A nanobody against a Paenibacillus ASCH domain-containing protein

The starting design is a nanobody (VHH) that sits against an ASCH domain-containing protein from Paenibacillus, mainly through CDR2 and the neighbouring framework. Every structure and binding outcome here is computed, and none has been tested at the bench. Residues are numbered sequentially along each chain, not by an antibody scheme.

Target: MKIGDKVYLKAVGNMARGRKELLIKESEITKIGRKYFEVGGGSKPIKFFIENLKQENGGYAANWELYNSKQEIFDEEEFKQLLRDIRSKFNTYGVVNLTLEQLKRISEIINE

Starting nanobody: EVQLVESGGGLVQAGGSLRLSCVASGILSPRQTTAWYRQPPGNERDWVATIKRSRTVAADSVKGRFTVSRDNAKNTLYLQMNSLEPEDTATYYCWDNNRKIWGQGTLVTVSS

Predicted starting complex, target first:
Amino acid sequence: MKIGDKVYLKAVGNMARGRKELLIKESEITKIGRKYFEVGGGSKPIKFFIENLKQENGGYAANWELYNSKQEIFDEEEFKQLLRDIRSKFNTYGVVNLTLEQLKRISEIINE
Amino acid sequence: EVQLVESGGGLVQAGGSLRLSCVASGILSPRQTTAWYRQPPGNERDWVATIKRSRTVAADSVKGRFTVSRDNAKNTLYLQMNSLEPEDTATYYCWDNNRKIWGQGTLVTVSS
């Protein structure tokens, strides 16, 4: 990690609430301290803890998550969508919406 | 009830290298924040390195010498330690920041 490294910020929490589409900002690392690093410049840089890579937001919940690429963001969103879709197959009241063969294949993959 | 098990510790001469492993009994998600900490004899536990997605960070004292990595297929976190110094002598712990669990530790002793 060095000053000038390109990073991508995805809006989360209150910053993301009510949006239909992902809010993504391209930015760069502008300062590296002992406990924190900063992203972006100007009067309001965004601070992150070095130790856990989470936004430091004055005690409030994070508004931004940090990524190394747009592809990482898109992969995470795909993972979430696939998980929701798969979970829905098990949420049918009284009936699981999967065949025995499908369950066998799932079991094999999960236990590899 | 995920458990973390560290291994790969031992006695090594100064200037040598070791690779530590941390195997999880459950899935380590790439999106989870996982880390290495170390506790020198008679001292408190210190942060060593963290990985979240593709981003890694390390403490200044080990930067350039230690590299954290993750093999998602094996549910294993690694710490590659190069150019070891006697001050690196400690019990090394794996930490899952999302589940708030520690491993039992693996002892590294660096002789001069």

The binder's Tyr37, Trp47, Thr33 and Thr50 meet a target loop around Glu51. CDR2 runs from there across the target's strand at Leu66 and Tyr67 to an acidic helix bearing Glu72 and Glu76, which CDR1 also reaches. Each candidate carries one or more swaps in the binder and is compared with the working design, the best so far.

The first candidate is R31N/S54R/V57Y. Arg31 rests on the target's Glu76 and Phe79, Ser54 hydrogen-bonds to its Asn68 and Glu72, and Val57 nestles against its Met1, Ile50 and Leu53. Versus the working design, this is predicted to bind far worse, with no reliable placement on the target. Two small side chains grow considerably, so crowding is plausible, but no single swap can be blamed.

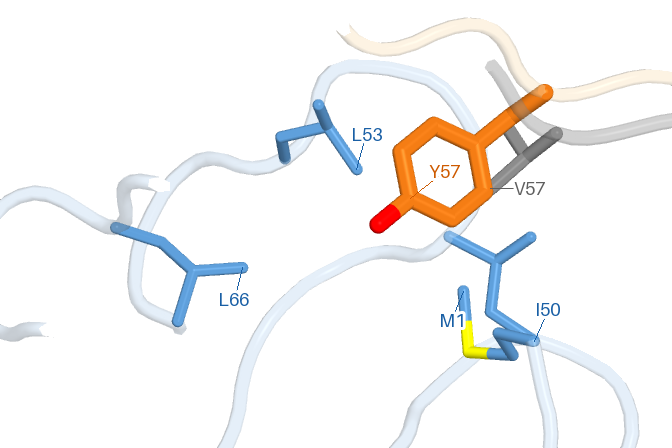
V57Y beside the target's Met1, Ile50, Leu53 and Leu66, with the old side chain gray, the new one orange and target residues blue. In every panel, a dashed line is a polar contact in that particular model; the text counts only contacts that most of the models share.

K52I replaces a lysine that leans on the target's Leu53. This binder is expected to hold the target much less avidly, and its position becomes uncertain. The contacts don't explain so large a loss, though a stiff, β-branched side chain may suit the CDR2 backbone poorly.

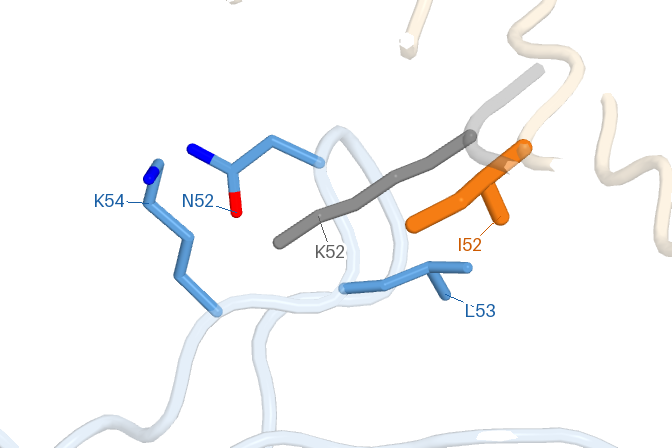
K52I with the target's Asn52, Leu53 and Lys54.

R31H/R55N/V57L revisits Arg31 on the target helix and Val57 in its hydrophobic patch, and changes Arg55, which lies along the target's Leu53, Leu66 and Asn68 and hydrogen-bonds to that asparagine. The combination seems to strongly disfavor the modelled complex. No convincing arrangement emerges, perhaps because packing is disturbed in several places at once.

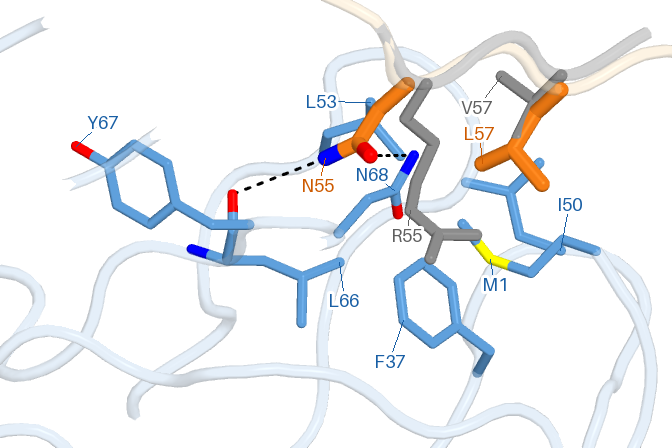
R55N and V57L near the target's Met1, Ile50, Leu53, Leu66 and Asn68.

R55G alone removes the side chain covering the target's Leu53, Leu66 and Asn68. Predicted binding is far worse, without a dependable docking position. Glycine presumably leaves that surface bare and loosens the loop.

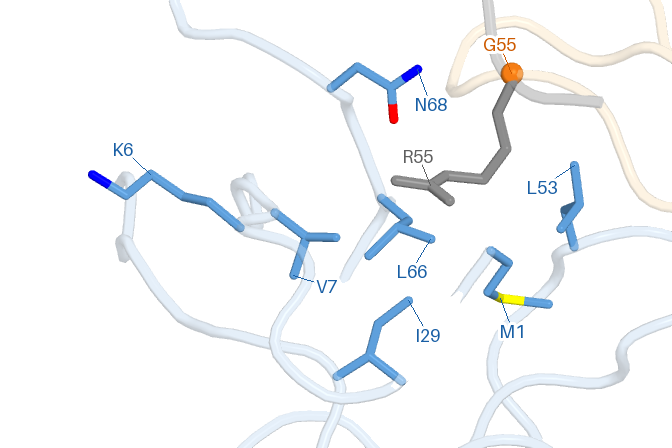
R55G laid onto the earlier design's pose, near the target's Leu53, Leu66 and Asn68.

In T50I/K52D/V57E, the outgoing Thr50 hydrogen-bonds to the backbone of the target's Glu51, while Lys52 and Val57 both touch its Leu53. The candidate should bind much less avidly, by prediction, and finds no settled orientation. Placing carboxylates beside hydrophobic residues is probably costly, although the swaps cannot be separated here.

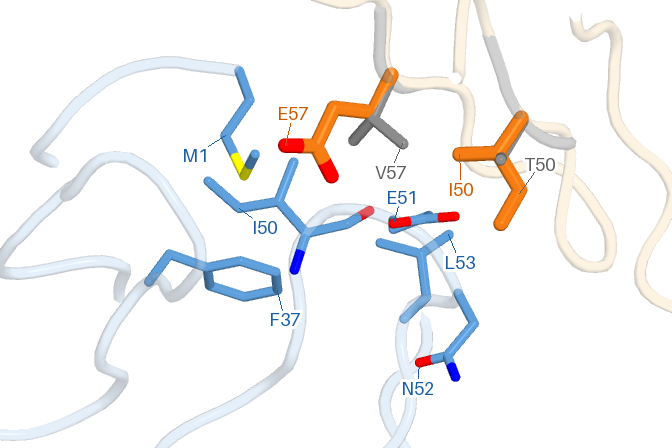
V57E and T50I laid onto the earlier design's pose, by the target's Met1, Ile50, Glu51 and Leu53.

R31K/S54H/R55S alters the binder's contact with the target's Glu76 and Phe79, along with both residues that hydrogen-bond to its Asn68. Complex formation looks heavily disfavored in the calculation, and the nanobody cannot be placed with confidence. Shrinking residue 55 may matter, as with glycine, but the other swaps could contribute.

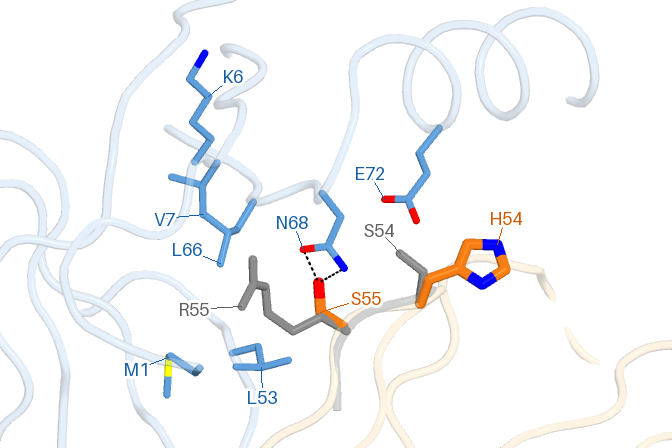
R55S and S54H with the target's Leu53, Leu66, Asn68 and Glu72.

R55L puts leucine where arginine meets the target's Leu53, Leu66 and Asn68. It is predicted to bind about as well as the working design, which stays unchanged. Leucine lies against the target's Leu66, Tyr67 and Asn68 without the hydrogen bond. Set beside the glycine result, this suggests that the position needs nonpolar bulk more than charge.

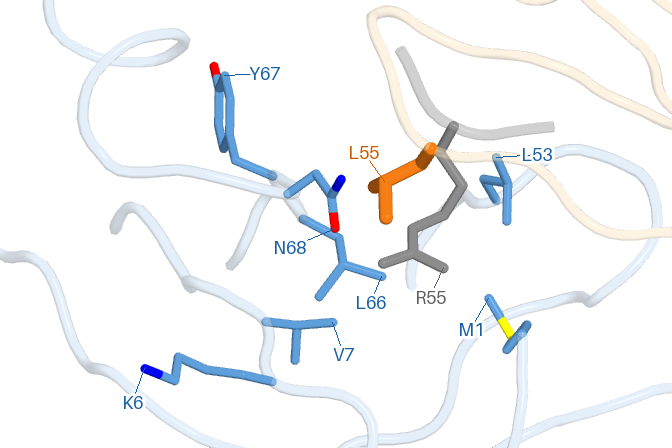
R55L with the target's Leu53, Leu66, Tyr67 and Asn68.

R53L replaces an arginine that forms salt bridges with the target's Glu65 and Glu76, hydrogen-bonds to its Tyr67, and presses on that ring and Glu72. The expected avidity is about the same, and the swap is not kept. Leucine touches only the target's Tyr67, and the binder's Lys52 leaves the target's Leu53. Apparently the salt bridges add little net benefit, and covering the tyrosine is enough.

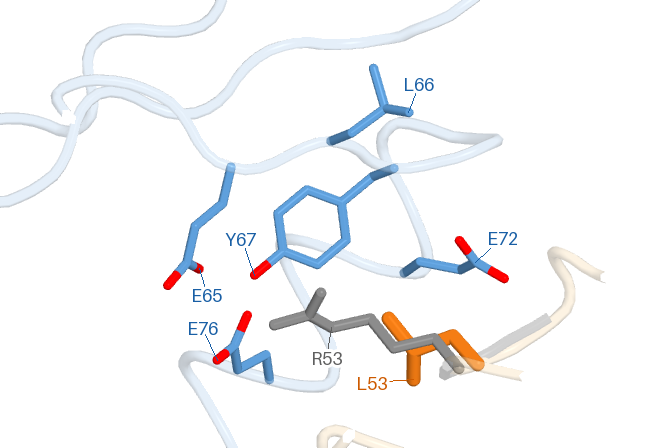
R53L with the target's Glu65, Tyr67, Glu72 and Glu76.

S29L/R53G/R55E changes Ser29, which has no persistent target contact, and both arginines flanking the target's Tyr67. This appears to weigh heavily against the predicted complex, leaving no trustworthy binding mode. Losing cover over the tyrosine while adding negative charge near an acidic surface is a reasonable, unproven explanation.

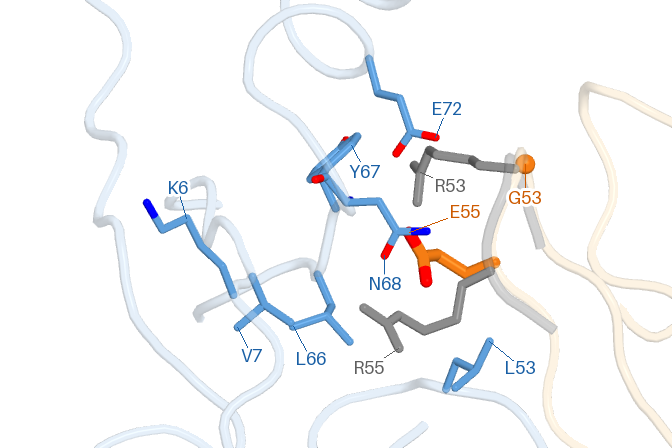
R55E and R53G laid onto the earlier design's pose, near the target's Leu66, Tyr67, Asn68 and Glu72.

R31K/R53T/R55A exchanges the arginines facing the target's helix and strand, from Phe79 back to Leu66. Computed binding is far worse, again with no clear placement. Threonine and alanine may be too small to pack as leucine does at either site, though the lysine's effect is unknown.

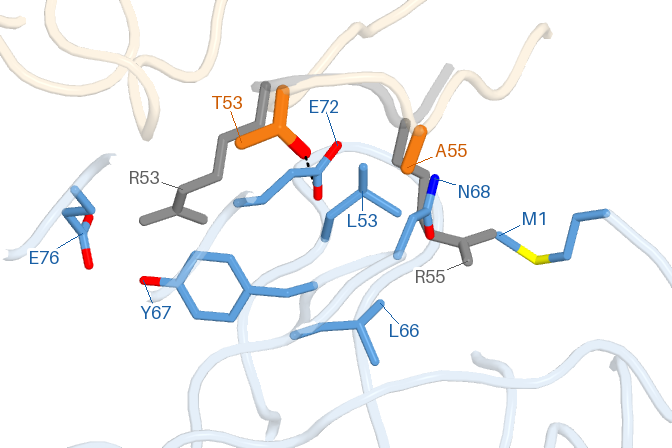
R53T and R55A with the target's Leu66, Tyr67, Asn68, Glu72 and Glu76.

V57I adds one carbon to the valine seated among the target's Met1, Ile50 and Leu53. The binder is predicted to engage less avidly. Isoleucine keeps the first two neighbours but loses Leu53. Farther along, the binder's Arg53 gives up its bonds to the target's Glu65 and Tyr67, and the backbone of Ser54 releases the target's Glu72. Even this little extra bulk seems to shift CDR2.

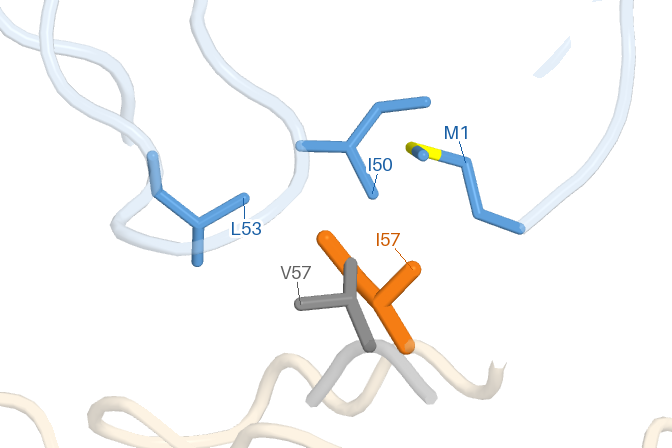
V57I with the target's Met1, Ile50 and Leu53.

P30F/R55L/N97D combines the leucine swap beside the target's Leu66 with changes at Pro30, which makes no lasting contact, and CDR3's Asn97, which only grazes the target's Lys54. The set seems to favor the modelled complex and becomes the working design. Phe30 lies on the target's Asp75, Glu76 and Phe79, Leu55 packs as it did alone, and Asp97 forms a salt bridge with the target's Lys54. Against that, the binder's Lys100 now sits near the same lysine, and Ser54 loses its backbone bond to the target's Asn68. Since R55L alone was neutral, the gain probably involves the new ring, the new charge pair or both.

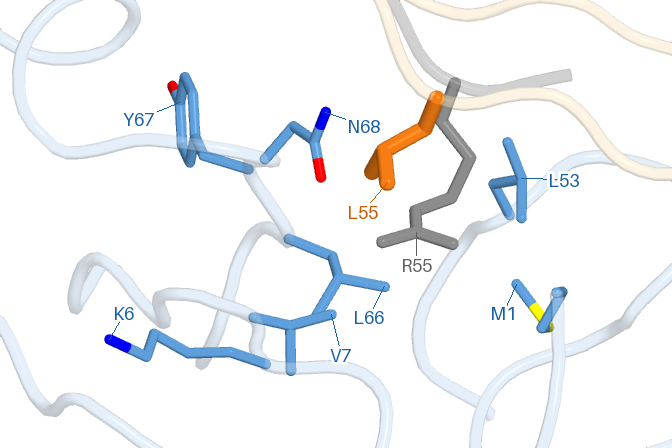
R55L among the target's Leu53, Leu66, Tyr67 and Asn68.

T50I, now alone, removes the hydroxyl from a threonine bonded to the backbone of the target's Glu51. Versus the new working design, it is predicted to bind worse. Isoleucine packs against the target's Ile50, Glu51 and Leu53, and new contacts appear, including a salt bridge from the binder's Asp46 to the target's Arg34. However, the threonine's hydrogen bond goes, as do the binder's Tyr37 bond to Glu51 and Phe30's contacts with the target's Asp75 and Glu76. The polar anchoring around Glu51 probably helps set the nanobody's angle.

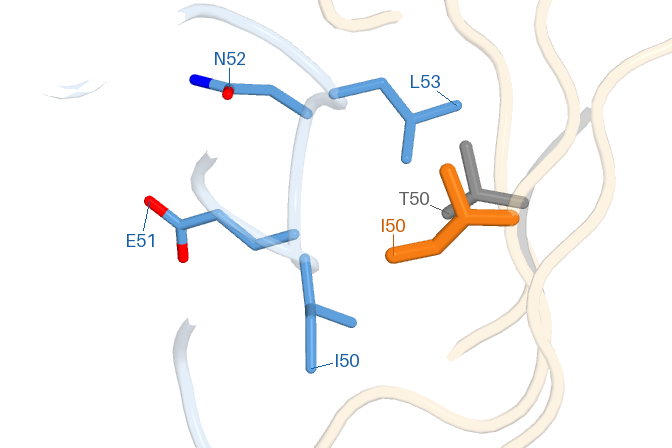
T50I with the target's Ile50, Glu51, Asn52 and Leu53.

F30H/K52Y/S54H changes the ring on the target helix, the lysine on its Leu53 and the serine bonded to its Asn68 and Glu72. The expected avidity is far lower. His30 has no stable contact, Tyr52 still touches the target's Leu53, and His54 still bonds to its Asn68 and Glu72. The binder's Arg53 also loses a hydrogen bond to the backbone of the target's Leu66. Lost helix packing may be part of the cause, but the swaps are confounded.

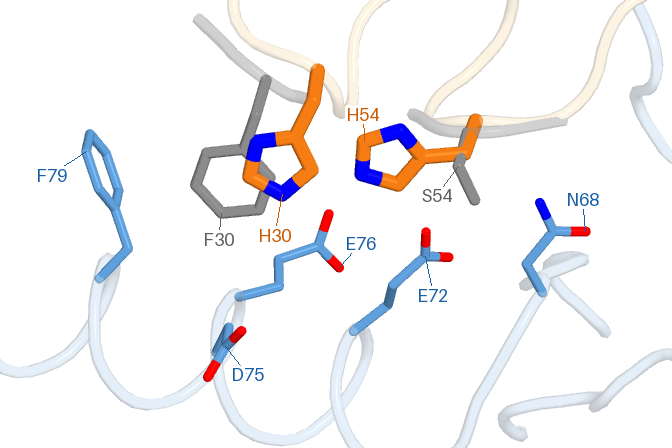
S54H and F30H with the target's Asn68, Glu72, Asp75, Glu76 and Phe79.

S29F puts a ring on a CDR1 position that stays clear of the target. It appears to favor complex formation in the prediction and is carried forward. Phe29 makes no steady contact either. The binder's Arg53 gains packing on the target's Glu72, while Phe30 and Arg31 leave its Glu76 and Lys52 leaves its Leu53. These contacts do not account for the gain, which may reflect the shape of CDR1.

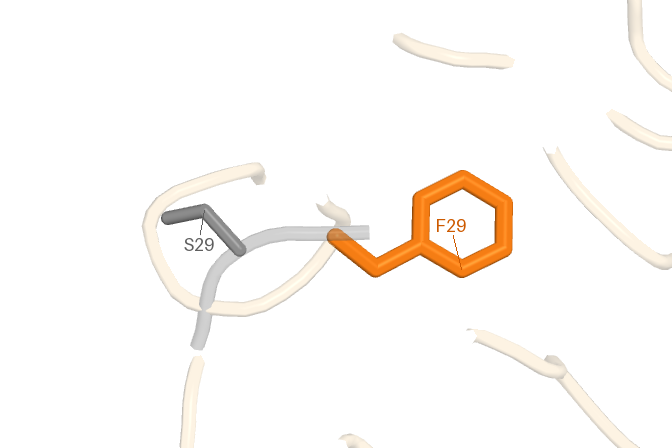
S29F, with no target residue close enough to be drawn.

R53F replaces the arginine that now lies across the target's Tyr67, Glu72 and Glu76 and forms a salt bridge with Glu76. It is predicted to bind better and is kept. Phenylalanine covers the same residues without the charge, the binder's Arg31 returns to Glu76, and its Lys52 settles against Tyr67. As with leucine, the salt bridge looks dispensable, and a broad ring probably fits the tyrosine and the glutamates' aliphatic stems well.

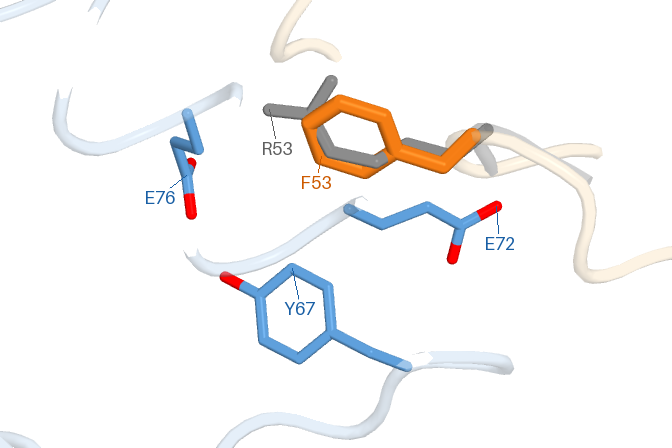
R53F with the target's Tyr67, Glu72 and Glu76.

The best design overall carries S29F/P30F/R53F/R55L/N97D. It is predicted to bind far better than the start, with a confidently modelled interface.

Final nanobody: EVQLVESGGGLVQAGGSLRLSCVASGILFFRQTTAWYRQPPGNERDWVATIKFSLTVAADSVKGRFTVSRDNAKNTLYLQMNSLEPEDTATYYCWDDNRKIWGQGTLVTVSS

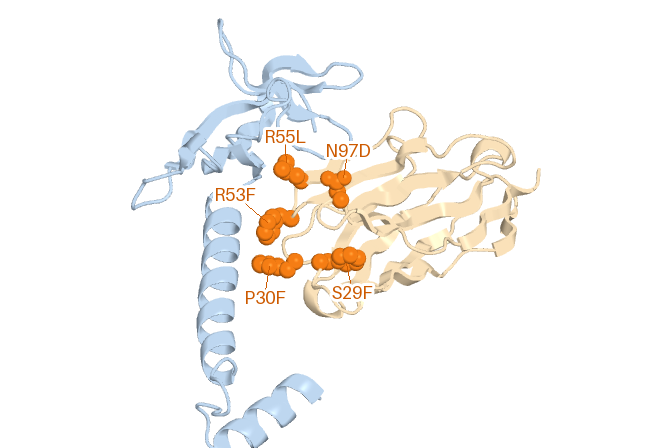
The final complex, with the target pale blue, the binder pale orange and side chains that differ from the start as orange spheres.

For this target, the predictions favor substantial hydrophobic side chains on either side of its Tyr67, with phenylalanine at binder position 53 and leucine at 55. They favor keeping Val57 in the patch formed by the target's Met1, Ile50 and Leu53, and Thr50 and Tyr37 as hydrogen-bond partners for its Glu51, with Trp47 alongside. Lys52 is worth retaining, as is Ser54 facing the target's Asn68 and Glu72, although the serine was never changed alone. Phe30 against the target's Phe79 and Asp97 opposite its Lys54 are favored as a set, Phe29 seems to help indirectly, and Arg31 ends up paired with the target's Glu76.

The predictions argue against glycine at 55 and isoleucine at 50, 52 or 57. Less certainly, since the evidence comes from combined swaps, they discourage small side chains at 53, small or polar ones at 55, bulky ones at 54 and acidic ones in CDR2. Despite the target's many glutamates, close packing appears to count for more than positive charge at positions 53 and 55.